Q: The target is a MoaF-like domain-containing protein from Flammeovirgaceae.

Target sequence: MNKKDLAGKTLVYAYDNGESYQLDFEEKLVKWTCIAGSAKGYSGTEIYDFAEVAPDILFVSWLEKSREVVSAVFNLNTMKVFCSYVYEMEKHQWEGKIISFSGR

Starting antibody Fv: VH: EVQLVESGGGLVQPGGSLRLSCAASGFDSDRGVSHWVRQAPGKGLEWVAGIYIQSGNSYYADSVKGRFTISADTSKNTAYLQMNSLRAEDTAVYYCARSLSIHSFYLHYWGQGTLVTVSS VL: DIQMTQSPSSLSASVGDRVTITCRASQDIDNYLAWYQQKPGKAPKLLISWASRLRSGVPSRFSGSGSGTDFTLTISSLQPEDFATYYCQQAKSFSGTFGQGTKVEIK

Folding the sequences together gives this model.
Amino acid sequence: MNKKDLAGKTLVYAYDNGESYQLDFEEKLVKWTCIAGSAKGYSGTEIYDFAEVAPDILFVSWLEKSREVVSAVFNLNTMKVFCSYVYEMEKHQWEGKIISFSGR
Amino acid sequence: EVQLVESGGGLVQPGGSLRLSCAASGFDSDRGVSHWVRQAPGKGLEWVAGIYIQSGNSYYADSVKGRFTISADTSKNTAYLQMNSLRAEDTAVYYCARSLSIHSFYLHYWGQGTLVTVSS
Amino acid sequence: DIQMTQSPSSLSASVGDRVTITCRASQDIDNYLAWYQQKPGKAPKLLISWASRLRSGVPSRFSGSGSGTDFTLTISSLQPEDFATYYCQQAKSFSGTFGQGTKVEIK
């Protein structure tokens, strides 16, 4: 799977902290939307990097305009997400569950 | 070059209404949360209300729920606090402040404050 | 809601003294803690974020420590310009709850 294969797909996931997100992939851009939690309705469109690091294990990363760095691993075999979130030189790890991946 | 400027404070009778404005300039994006924090004379800081600037989601301290409404107009880079049914205990300097992340709420920028006096 | 309790509410100190202010959260806030300084007639100023990260331009005599529920602000050698009121604030939840403040006065 490459970025061309990812284009047009939608990924929905929820972190254990109660926040949920939707990613809408294009070939060069990803739109993220917060769909649950206190920031519900917030969205952004970012240039992203992608690699399928093993079969059905997706590594996605981007830099947001607020200078936040998001690096996430989506394991479609276990339906788990792991995220490294960096802001102001402080790193936090979040974990959660994949709800859906459209076009499977 | 980042600035927050409050306006709209003044003297008002109990039960009256007042609208505060917070004009923002010099910010790189419309992301983050706009906050109102008040300080009664001789007292500490009290968080009053906040609004996620892009989504419009808003939250209030229990002391002001049902009486105060926070809003934002992104086209004018301005947040508002509509204060209704004002009481003597609402007398304070009102600061606007801005947090830059939607995930952590450090108040990086503050205005200089506007005084609201509710006198019976 | 997360409650923040500062101690002491006031203290008297001399120039050159080491000053320690503590802050306790009612639940685990990891390192989502800020310290603010406020001088009379002025807006608060962010000194420290993430419990220990000094904001640019803050003198190195200020330091912060702690995680979880217990946090400390230290001024290693108090200067005349440090006589002010200090507030802790949890930055983990939206409703940025403040401690009640600690007034640092000239002895």

A: All structures and binding effects discussed here are computed, not measured.

Q: Numbering runs sequentially along each chain, with H: and L: marking the antibody's heavy and light chains and target residues unprefixed. H:H103 hydrogen-bonds to E19 and rests against Y85 and W94, while H:Y106 grazes E88. What's the verdict on H:H103R/H:Y106R?

A: Unfavorable: weaker predicted binding, so the starting design remains the current lead. No reliable bound structure emerges, and neither mutation can be blamed individually.

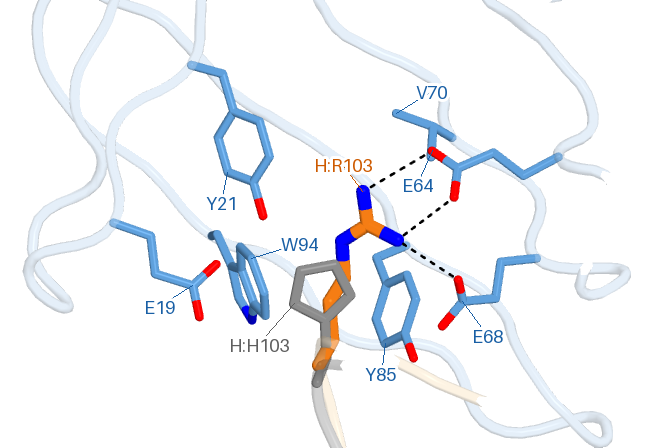
H:H103R, with the old side chain gray, the new one orange, and target residues including E19, Y85 and W94 blue. Throughout, dashed lines are the polar contacts of just the one model drawn; some don't hold up in repeat predictions, and the text doesn't count them.

Q: H:Q54 lies against Y42 and hydrogen-bonds to the S43 backbone, and L:N31 hydrogen-bonds to E90. Can I order H:Q54V/L:N31L without losing binding?

A: No, binding is predicted to drop sharply. The new contacts are uncertain, but neither hydrophobic side chain can make those hydrogen bonds, which may explain it.

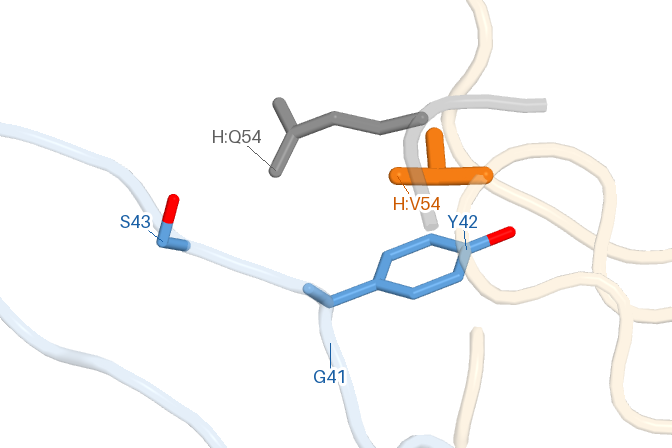
H:Q54V beside target G41, Y42 and S43.

Q: Consider L:D30Q, where the aspartate only brushes H92. Does it raise, lower or preserve binding?

A: It lowers predicted binding greatly, leaving no dependable pose. So faint a contact doesn't explain the loss.

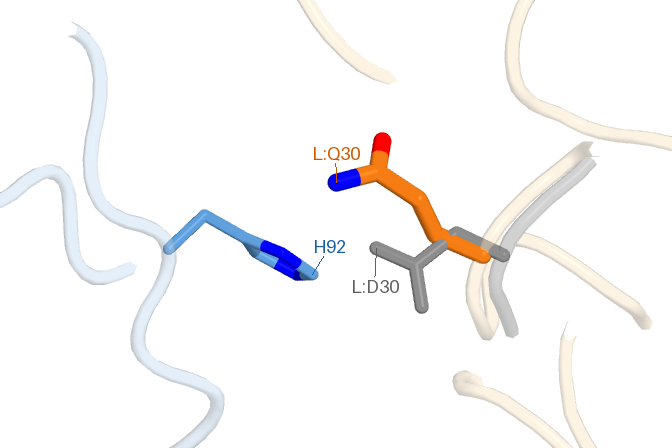
L:D30Q near target H92.

Q: H:L100 lightly touches S66 and Y87. How does H:L100D fare?

A: Unfavorably: modelled binding is weaker. Its placement is unclear, though added negative charge may suit this acidic site poorly.

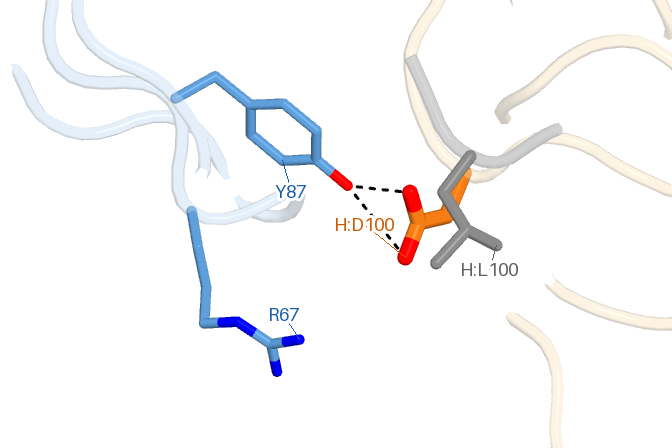
H:L100D with target R67 and Y87.

Q: H:S55 sits against G41, and L:Y32 against H92. Is H:S55T/L:Y32R safe to order?

A: No, expect much weaker binding. The complex is too uncertain to read. Losing the aromatic ring against H92 could matter, but this trial doesn't separate the mutations.

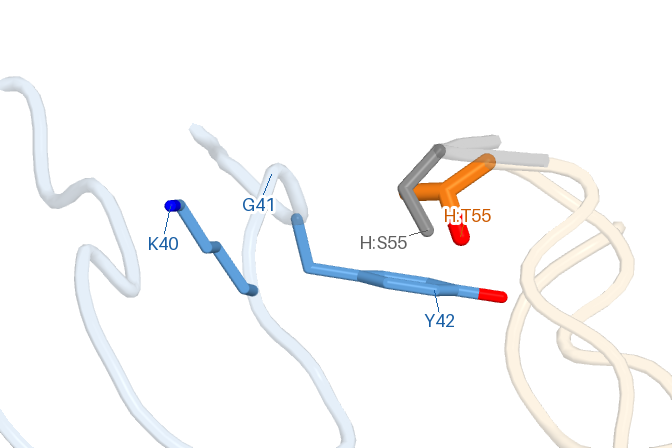
H:S55T beside target K40, G41 and Y42.

Q: H:R31 leans on W32 and Y42 and forms salt bridges with E46 and E64. Which way does H:R31E move binding?

A: It raises predicted binding and becomes the current lead. The glutamate rests against S66. H:S101 trades Y85 and Y87 for E88, H:H103 and L:Y32 pick up Y87, and H:I102 loses W32. These shifts don't clearly explain why giving up the salt bridges helps.

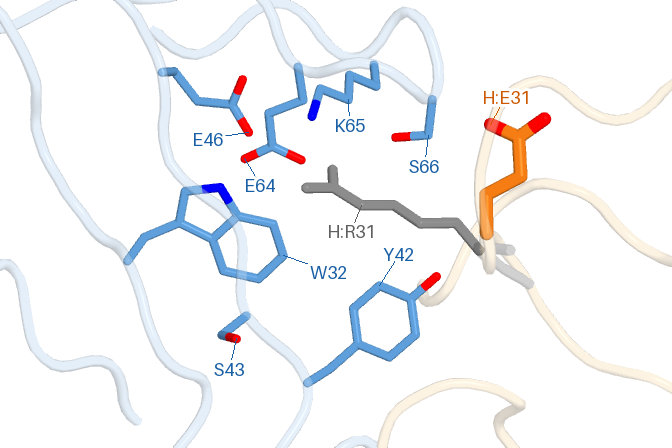
H:R31E among target W32, Y42, E46, E64 and S66.

Q: With H:E31 against S66 and H:S104 skimming Y87 and E88, what's the verdict on H:E31Y/H:S104V?

A: Unfavorable: far weaker computed binding, with no trustworthy pose. Added bulk or lost polarity at either position might be responsible.

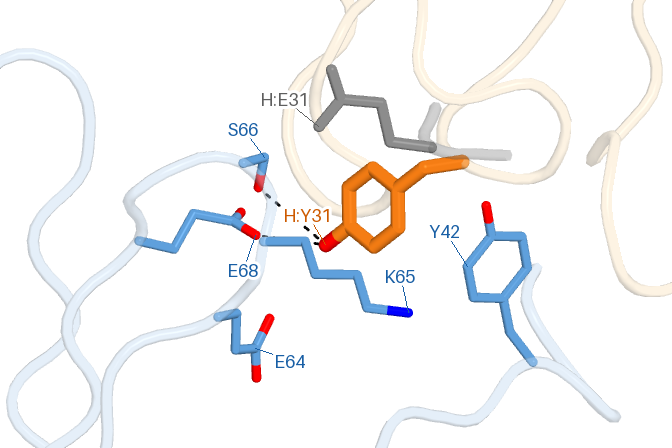
H:E31Y near target Y42, E64, K65 and S66.

Q: H:Q54 contacts Y42 and hydrogen-bonds to S43, while H:S101 hydrogen-bonds to E68 and touches E88. Can I order H:Q54Y/H:S101L without worry?

A: No, predicted binding falls steeply. The geometry is unresolved, but leucine cannot keep the serine's bond to E68, and either larger side chain may crowd the interface.

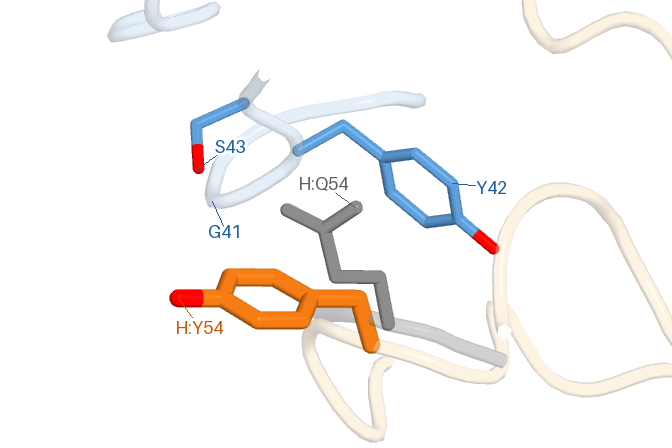
H:Q54Y beside target G41, Y42 and S43.

Q: Consider H:Q54V/L:R53Y. H:Q54 holds Y42 and S43, and L:R53 lies along M89, bonds to the E88 and M89 backbones and salt-bridges E90. Does binding rise, fall or hold?

A: It falls a long way in the prediction, and no clear pose results. Both mutations remove polar interactions, a plausible cause.

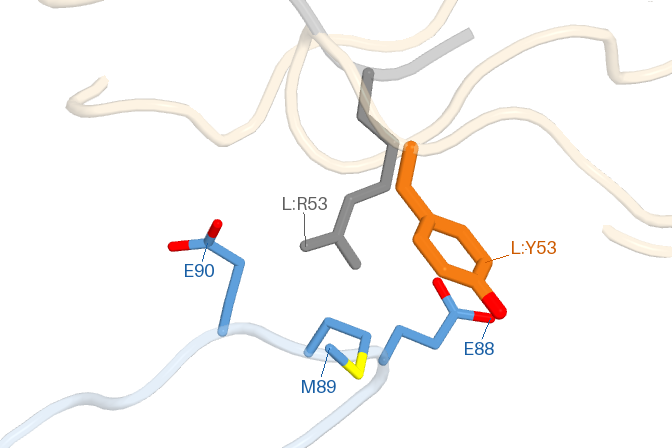
L:R53Y with target E88, M89 and E90.

Q: H:S55 touches G41, and H:F105 has no consistent target contact. What's the verdict on H:S55T/H:F105Y?

A: Favorable: stronger predicted binding, and both join the current lead. H:T55 covers G41 and Y42, while H:Y105 grazes S38. H:I102 regains W32, H:H103 bonds to Y21, and H:S101 returns from E88 to Y87, which H:H103 and L:Y32 release. Threonine's extra methyl may improve packing, though the credit can't be divided. The earlier loss with H:S55T now points more toward L:Y32R.

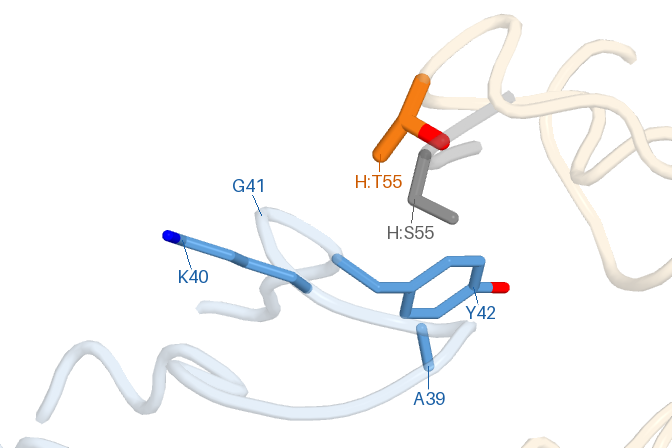
H:S55T among target A39, K40, G41 and Y42.

Q: H:L100 brushes S66 and Y87, and H:H108 hydrogen-bonds to E88. Can I order H:L100S/H:H108W and keep binding?

A: No, a large drop is predicted, with no settled structure. Tryptophan may disrupt the E88 bond, or leucine may support the loop, since both trials replacing it lose ground.

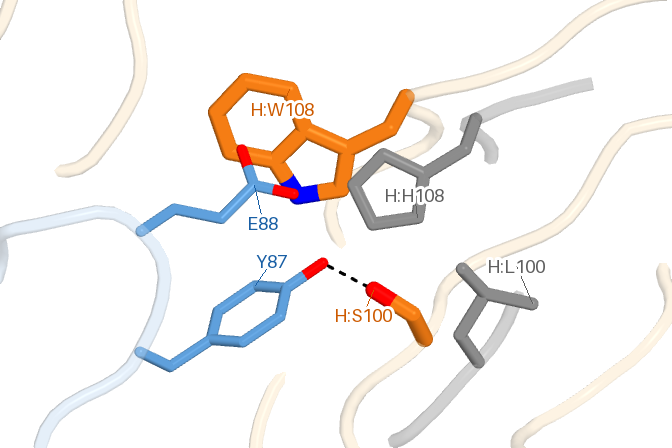
H:L100S/H:H108W near target Y87 and E88.

Q: H:S101 hydrogen-bonds to E68 and nestles against Y87. Does H:S101Y raise, lower or preserve binding?

A: It lowers modelled binding severely. The ring can't be placed reliably and is probably too big for this spot, as leucine may have been.

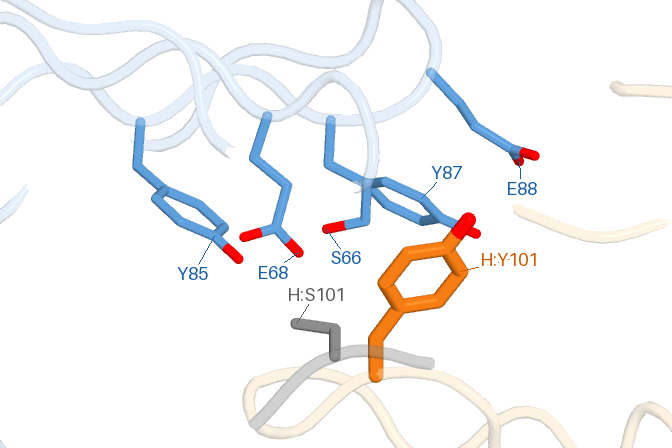
H:S101Y among target E68, Y85 and Y87.

Q: H:H103 now hydrogen-bonds to E19 and Y21 and lies against Y21, Y85 and W94. L:R55 salt-bridges E88. What's the verdict on H:H103R/L:R55Q?

A: Favorable: computed binding strengthens, making this the current lead. H:R103 keeps the aromatic contacts and the Y21 bond while forming salt bridges with E19, E64 and E68. L:Q55 scarcely reaches E88, and L:R53 gains packing against M89. A long, positive side chain seems well matched to this acidic, aromatic pocket. Still, the mutations aren't separated, and H:H103R lost alongside H:Y106R in the starting design, so context apparently matters.

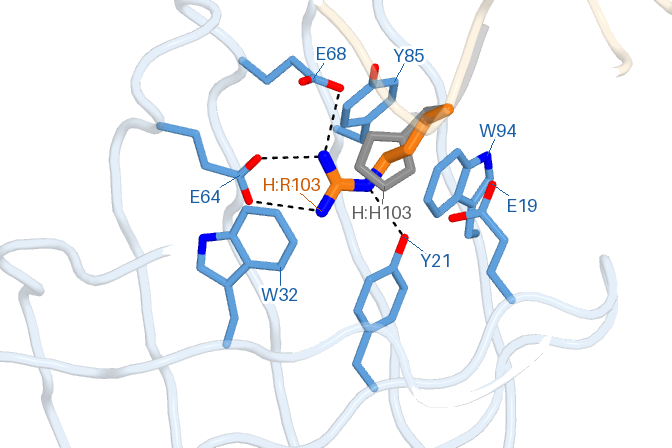
H:H103R among target E19, Y21, E64, E68, Y85 and W94.

Q: H:S101 still bonds to E68 and touches Y87, and L:N31 bonds to E90. Is H:S101D/L:N31V safe to order?

A: No, binding is expected to drop heavily. H:D101 keeps Y87 and bonds to Y85, but puts negative charge beside E68, which loses its salt bridge to H:R103. L:V31 only skims E90 and H92. Repulsion and the lost E90 bond probably outweigh new links from H:D30 to K65 and H:E31 to S66.

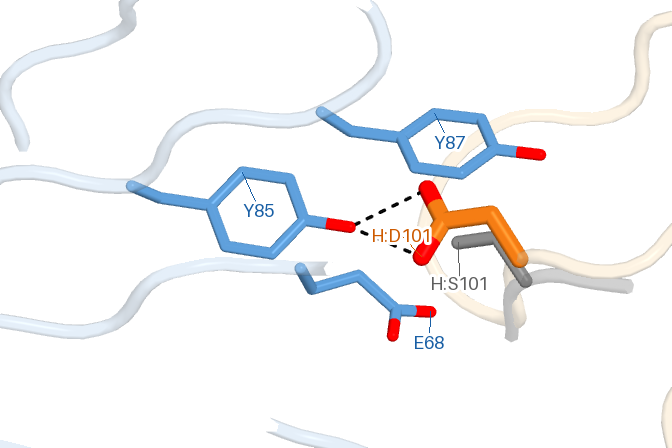
H:S101D with target E68, Y85 and Y87.

Q: Consider H:D30P/H:R103H. H:D30 grazes Y42 and K65, and H:R103 bridges the pocket's glutamates. Which way does binding go?

A: Far down, by prediction. H:P30 makes no lasting contact, and histidine bonds to E68 and touches Y87 and W94 without the salt bridges. Links from H:D28 to K65, H:Q54 to S43 and H:N57 to S38 also disappear, despite gains around Y87 and E88. Lost charge is a likely cause, though proline may also distort its loop.

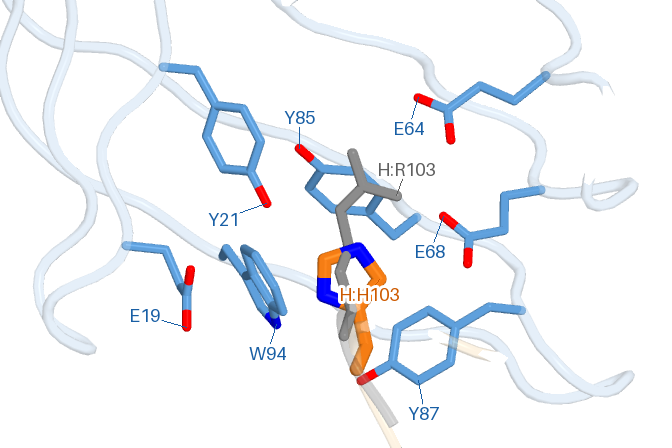
H:R103H among target E19, E64, E68, Y87 and W94.

Q: What about H:R103G alone, removing the side chain that meets E19, E64, E68 and the surrounding rings?

A: Unfavorable: far weaker predicted binding. Glycine makes no stable target contact, which suggests that filling this pocket is central to the interface.

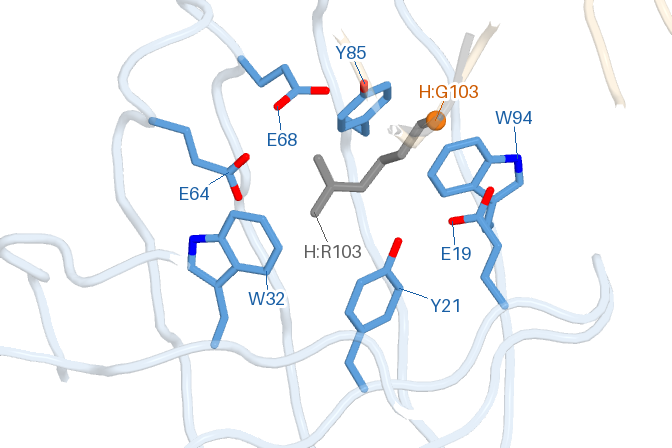
H:R103G among target E19, Y21, E64, E68, Y85 and W94.

Q: Which design is best overall?

A: The one carrying H:R31E/H:S55T/H:H103R/H:F105Y/L:R55Q. It is predicted to bind far better than the start, with a confidently modelled interface.

Its sequence: VH: EVQLVESGGGLVQPGGSLRLSCAASGFDSDEGVSHWVRQAPGKGLEWVAGIYIQTGNSYYADSVKGRFTISADTSKNTAYLQMNSLRAEDTAVYYCARSLSIRSYYLHYWGQGTLVTVSS VL: DIQMTQSPSSLSASVGDRVTITCRASQDIDNYLAWYQQKPGKAPKLLISWASRLQSGVPSRFSGSGSGTDFTLTISSLQPEDFATYYCQQAKSFSGTFGQGTKVEIK

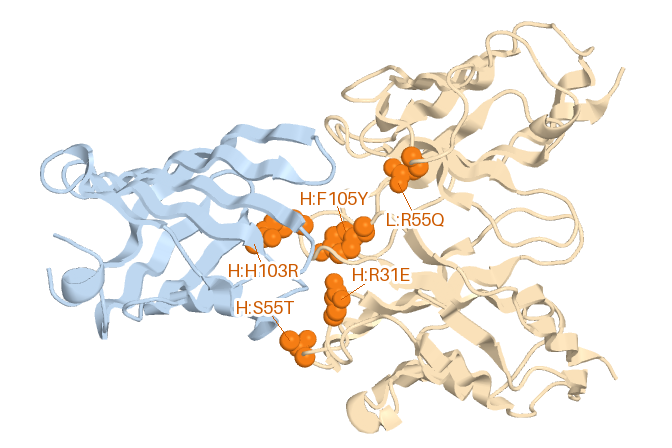
The whole final complex, target pale blue and antibody pale orange, with side chains that differ from the start as orange spheres.

Q: What does this target want from a binder?

A: The predictions favor arginine at H:103, reaching E19, E64 and E68 amid Y21, Y85 and W94. Beside it they favor a small, neutral hydrogen bonder, H:S101, and hydrophobic H:I102 against W32, C34, A39 and Y42. The stretch from S38 to S43 takes packing from H:Y52 and H:T55 and backbone hydrogen bonds from H:Q54 and H:N57. Around E88, E90 and H92, the favored partners are donors and aromatics: H:H108, L:N31, L:Y32, L:W50 and L:R53.

The predictions argue against emptying the H:103 pocket, adding bulk at H:101, or casually replacing H:L100 and L:D30 because their contacts look faint. Paired mutations also caution against negative charge beside E68 and hydrophobic replacements for H:Q54 or L:N31. Charge needs judging by position, since even on this acidic surface glutamate is favored over arginine at H:31.